Side-chain swaps in a minibinder against a phosphohistidine phosphatase

The target is a phosphohistidine phosphatase from Cytophagales.

Target sequence: MKKLFLLRHAQTEGYSLSNPDSKRKLTEHGIQDAMRLGQLLHEENFEVDKIVSSVAIRAQTTARLIANGMKYPPSQIQIEEDLYQCSEVDLLRFINQIDDNSINNLFLVNHNPAVSALIYLLAEKDYGFLSPCSLVIFSFDVENWTEITRGSGTVEEIRVPENGFEVVAL

Starting binder: SKEYQKYVLEAILIQLKEAIEKGKKVNKDDFLEMLSEAGLPKKHLEKAIVYLERFEKALNSGDIEEAEKVFEEFEKFANKLMEELS

Modelled complex:
Amino acid sequence: MKKLFLLRHAQTEGYSLSNPDSKRKLTEHGIQDAMRLGQLLHEENFEVDKIVSSVAIRAQTTARLIANGMKYPPSQIQIEEDLYQCSEVDLLRFINQIDDNSINNLFLVNHNPAVSALIYLLAEKDYGFLSPCSLVIFSFDVENWTEITRGSGTVEEIRVPENGFEVVAL
Amino acid sequence: SKEYQKYVLEAILIQLKEAIEKGKKVNKDDFLEMLSEAGLPKKHLEKAIVYLERFEKALNSGDIEEAEKVFEEFEKFANKLMEELS
């Protein structure tokens, strides 16, 4: 059994024509959402073997805040340049290339539109456009990450900041 | 990259159309973030801001006819831009 914790990074500063996209920072609200989610996941005894983030500062900051709340060592967060400005096919390719089978619970922090498109690809069901700091937890009845493909994912939980990260009825 | 810019534009068009069909509210900043992340040139971002602000206002106030009109205008803009990126 493999699990994917798929997260859109937390709320960021509005776009700026003069501010490089990769350098945009989380808002105070986004910081609080990520901290609350990390704490909640710890309190509910969720376990994560690997946290992966894109290089964007907003994704890295989100990942670090969640890691702190979960008591996951922030120095062990894997930062991936190739997961910035990528498609859902690129995300799936990254997942398929994981050859460390001691990783059963993968936490992936990324961006729209790719995260929302990946949800549709894995579940073959429309769960809508993922809002900032919203978490979808997938389970896969597979032995290896290479077996993950279109339609192979079951959505187990959805957690959104708008309702305090309560379990959303599926 | 130009390929990523086309990917993002196509994804936004799909999402806007779905929002109209399902009557879902939107936040224009989500789409502008994606376009900025894609590296869309400033002149195109400035035009997109105008369309997406009008779309957000129309759709979120329940003015479906205006939202559809703005969507069609934005779709023409996006299709022309994607053609230039090819």

Every structure and every effect on binding described here is a computer prediction, not a measurement.

1. The first candidate combines V8->F, L32->I, E46->W and I49->K. In the starting binder, V8 rests against target P113, L32 and I49 against target Y15, and E46 against target L17. Predicted affinity falls sharply, and the starting design remains the current lead. No reliable binding arrangement emerges, so no single swap can be blamed.

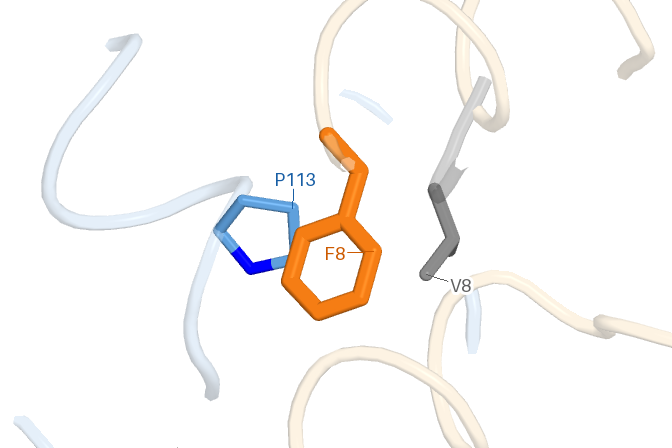
V8->F beside target P113, with the old side chain gray, the new one orange and the target blue. The close-ups each come from a single predicted structure, whose polar contacts are dashed; a bond that most other predictions lack is treated as absent in the text.

2. Next come V8->L, F31->L, E37->D and I49->T. V8, F31 and I49 touch target P113, F129 and Y15, respectively, while E37 meets target D21, R58 and Q85. The set is computed to be strongly unfavorable and is dropped. The binder's placement becomes uncertain, leaving the cause unresolved.

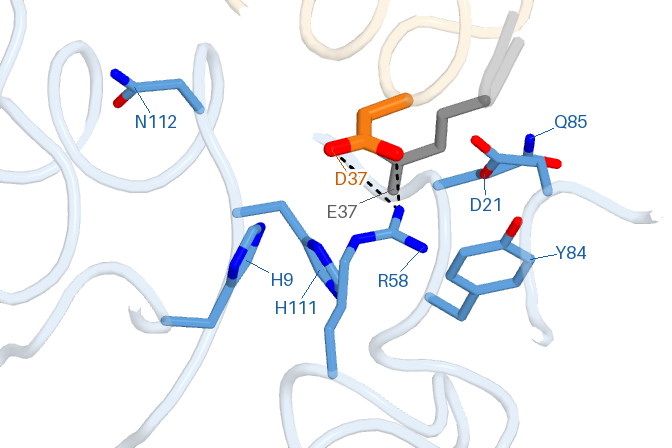
E37->D with target D21, R58, Q85 and their neighbors.

3. M34->S shortens a helix 2 residue that lies against target N112, P113 and F129. The swap is predicted to be deleterious and is not kept. Serine only grazes those three residues, so lost packing is the likely cost.

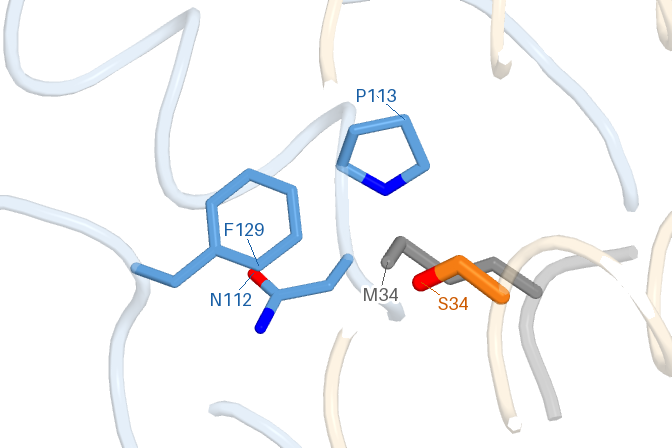
M34->S beside target N112, P113 and F129.

4. E18->F replaces a helix 1 glutamate that sits near the similarly charged target D126. Predicted affinity rises, making this the current lead. The ring settles against target D126 and G128, probably trading charge repulsion for useful packing.

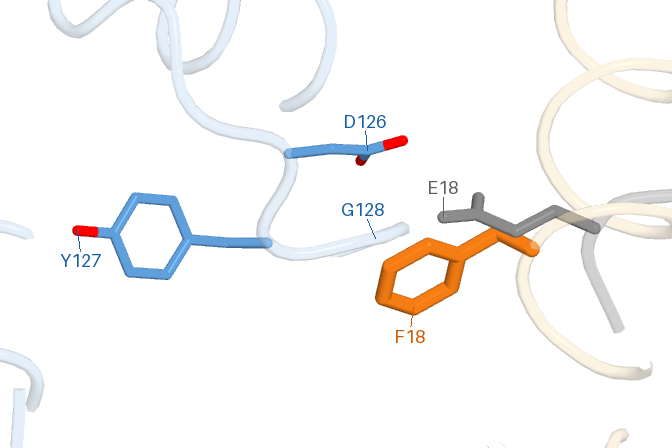
E18->F with target D126, Y127 and G128.

5. This candidate carries A11->V, L32->K, E33->K and E37->A. A11 touches target P113, L32 touches target Y15, and E33 and E37 form salt bridges with target R24 and R58, respectively. Together the swaps are expected to reduce affinity greatly, and they are discarded. The complex is too uncertain to read, though a lysine facing target R24 could plausibly be repelled.

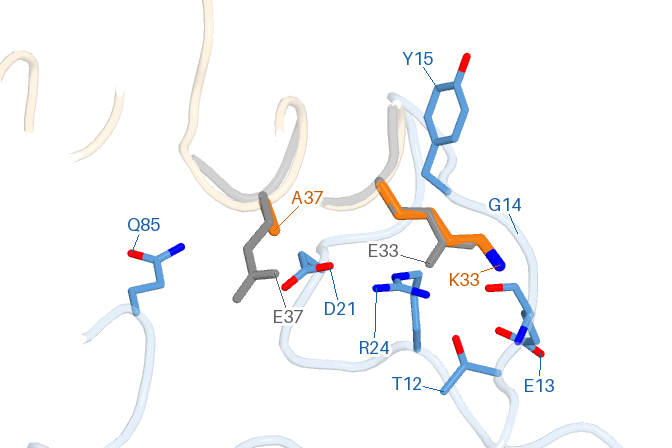
E37->A and E33->K, laid onto the earlier design's pose, near target D21, R24 and Q85.

6. Y7->L, A11->E, I12->V and K24->H are tested together. Y7 lies against target S87 and P113 and hydrogen-bonds to target E88, and A11 touches target P113. I12 has no lasting contact, and K24 brushes target Y127. Predicted affinity drops steeply, so the current lead stands. No dependable arrangement is found, but leucine cannot make tyrosine's side-chain hydrogen bonds, and E11 might repel target E88.

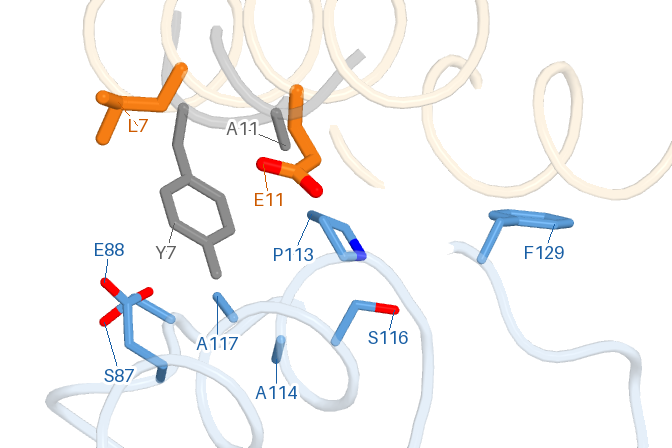
Y7->L and A11->E near target S87, E88 and P113.

7. A11->K lengthens the small helix 1 residue beside target P113. This is computed to be favorable and joins F18 in the current lead. Lysine seems suited in two ways: its hydrocarbon stem lies along target P113 and A117, and its charged tip pairs with target E88.

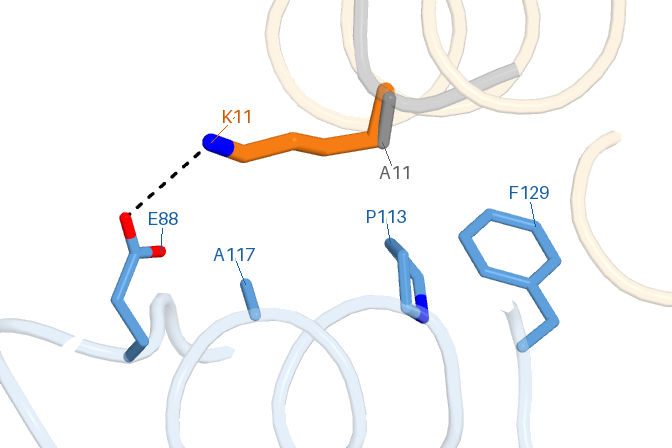
A11->K with target E88, P113 and A117.

8. E37->R reverses a charge on helix 2. In the current lead, E37 touches target D21, forms salt bridges with target R24 and R58, and hydrogen-bonds through its backbone to target Q85. Predicted affinity falls, and the swap is set aside. Arginine reaches target Y84, H111 and N112, but its positive charge near target R58 probably outweighs those gains.

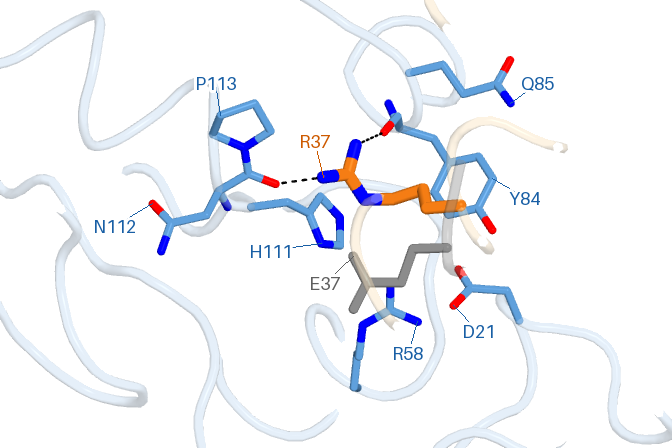
E37->R among target R58, Y84, H111 and N112.

9. E37->M puts an uncharged side chain in place of the same glutamate, the partner of target R24 and R58. The swap is predicted to be neutral, so E37 stays for now. Methionine keeps the backbone bond and fits against target D21, Y84 and H111, while binder E33 gains a salt bridge to target R8. These contacts apparently offset the lost ion pairs.

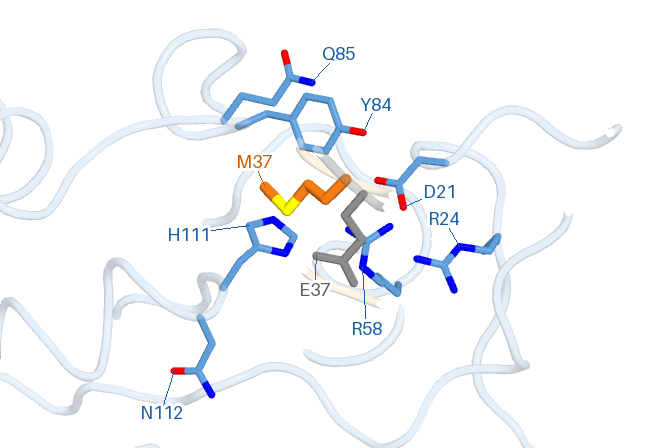
E37->M among target D21, R58, Y84 and H111.

10. This candidate joins I14->R, Q15->G, M34->S and E37->M. I14 has no stable target contact, and Q15 touches target G128 and F129, hydrogen-bonding to the latter's backbone. M34 and E37 sit as before, by target N112 and R58, respectively. The combination is expected to enhance affinity, and all four swaps enter the current lead.

R14 now lies against target Y120 and pairs with target D126, while G15 hardly reaches target F129. S34 hydrogen-bonds to the backbone of target N112, and M37 meets target D21, Y84 and H111. No one swap earns the credit. Alone, M34->S was predicted to be deleterious and E37->M neutral, so a swap's value may depend on its neighbors.

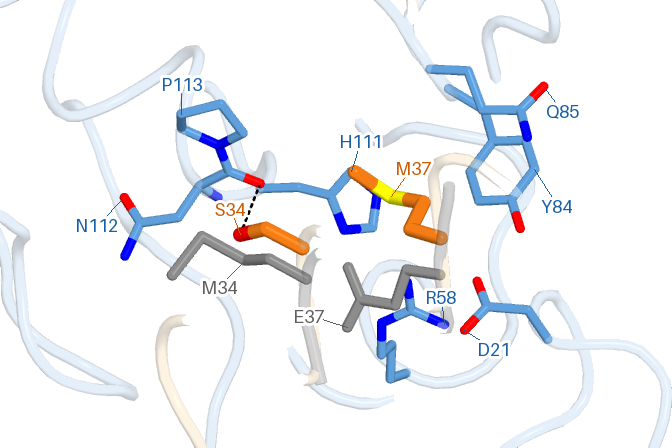
E37->M and M34->S near target Y84, H111 and N112.

11. R14->L replaces the arginine that contacts target Y120 and D126. Predicted affinity is essentially unchanged, and R14 is retained. Leucine makes no persistent target contact, which suggests that the arginine's salt bridge contributes little.

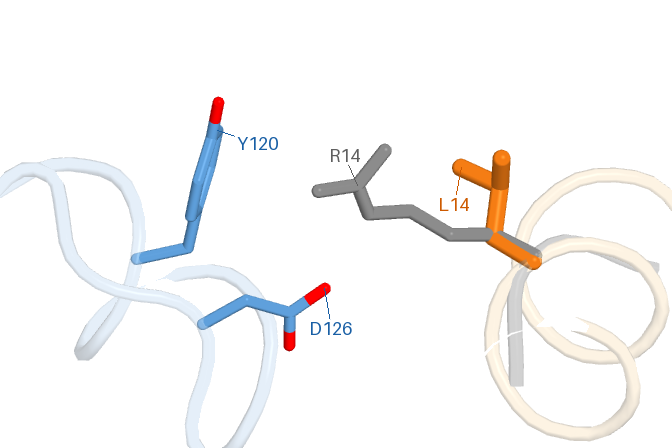
R14->L with target Y120 and D126.

12. E33->Y exchanges the helix 2 glutamate that pairs with target R8 and R24. The swap is computed to be unfavorable and is left behind. Tyrosine rests on target G14, Y15 and R24, but a neutral ring seems a poor substitute for an acid between two arginines.

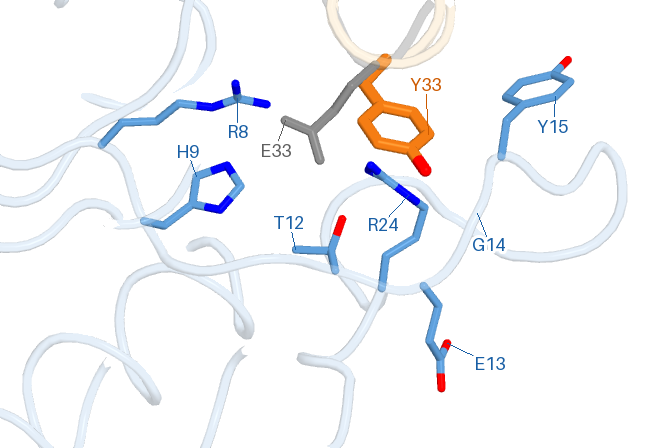
E33->Y near target R8, G14, Y15 and R24.

13. K11->Y alters the residue that pairs with target E88 and lies along target P113 and A117. It is predicted to be strongly deleterious, so K11 stays. Tyrosine keeps that packing and adds target F129, but the salt bridge disappears, and binder Y7 and R14 also lose contacts. Since alanine was tolerated here without a salt bridge, the ring's bulk probably adds to the cost.

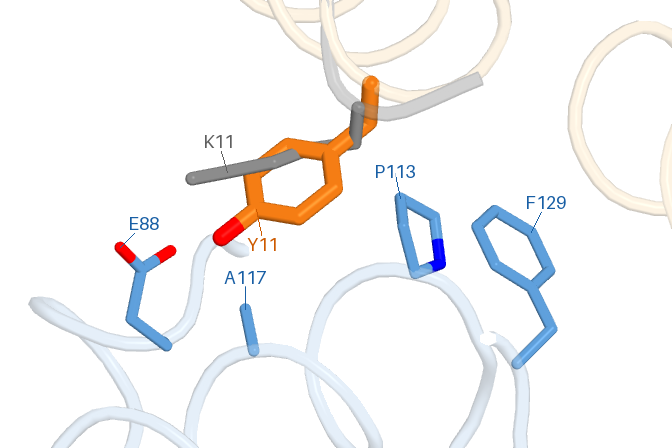
K11->Y with target E88, P113, A117 and F129.

14. S36->L enlarges a small helix 2 residue that touches target Y15. Predicted affinity falls a long way, and serine is kept. Leucine adds contacts with target D21 and Q85, but the binder shifts: its Y4 leaves target Q85 and C86, and its Y7 leaves target S87. The larger side chain may not fit without displacing the helices.

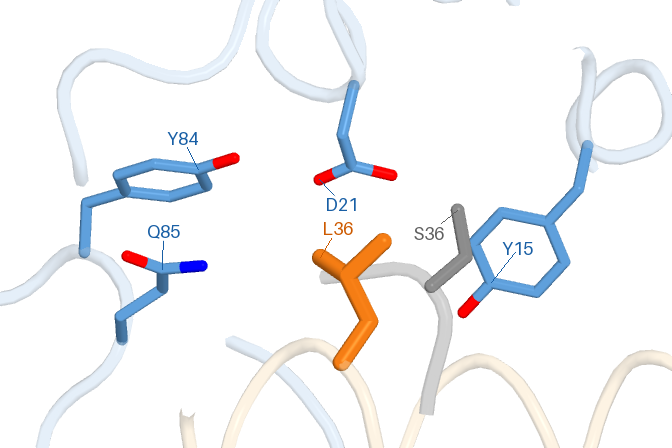
S36->L near target Y15, D21, Y84 and Q85.

15. Y7->E, I12->E, K24->F and L45->F arrive together. Y7 engages target S87, E88 and P113, while I12 and K24 only skim target F129 and Y127, respectively, and L45 rests on target Y15. The candidate is expected to reduce affinity severely and is not adopted. Of the four, only F45 holds a target contact, the binder moves, and its K11 parts from target E88. Replacing Y7 with an acid near target E88 is a plausible cause, though it is not isolated.

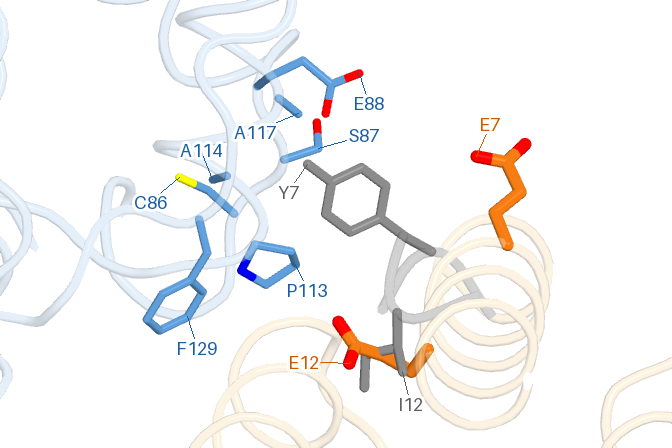
Y7->E and I12->E near target E88, P113 and F129.

The best design overall is candidate 10, carrying A11->K, I14->R, Q15->G, E18->F, M34->S and E37->M. Its predicted affinity is far above that of the starting binder, and its interface is modelled with confidence.

Final binder: SKEYQKYVLEKILRGLKFAIEKGKKVNKDDFLESLSMAGLPKKHLEKAIVYLERFEKALNSGDIEEAEKVFEEFEKFANKLMEELS

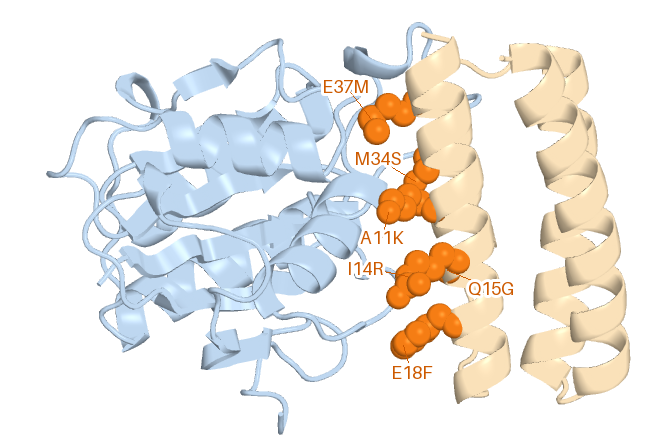
The final complex, with the target pale blue, the binder pale orange and the side chains that differ from the start as orange spheres.

On binder helix 1, the predictions favor a slender, positive side chain at position 11, reaching over target P113 to E88, and a ring in place of an acid at position 18, beside target D126. Position 14 accepts arginine or leucine. Y4, Y7 and V8 line the target surface formed by Q85 to E88 and P113, although none is swapped alone.

On helix 2, they favor an acid at position 33 for target R8 and R24, a small residue at 36, and glutamate or methionine at 37. Serine at 34 is supported only alongside the other swaps of candidate 10. Binder F31 covers target F129, and binder L32, L45 and I49 gather around target Y15, though these too are changed only in groups.

The predictions argue against bulky residues such as tyrosine at 11 or leucine at 36, a positive charge at 37 near target R58, and giving up the acid at 33 for extra packing.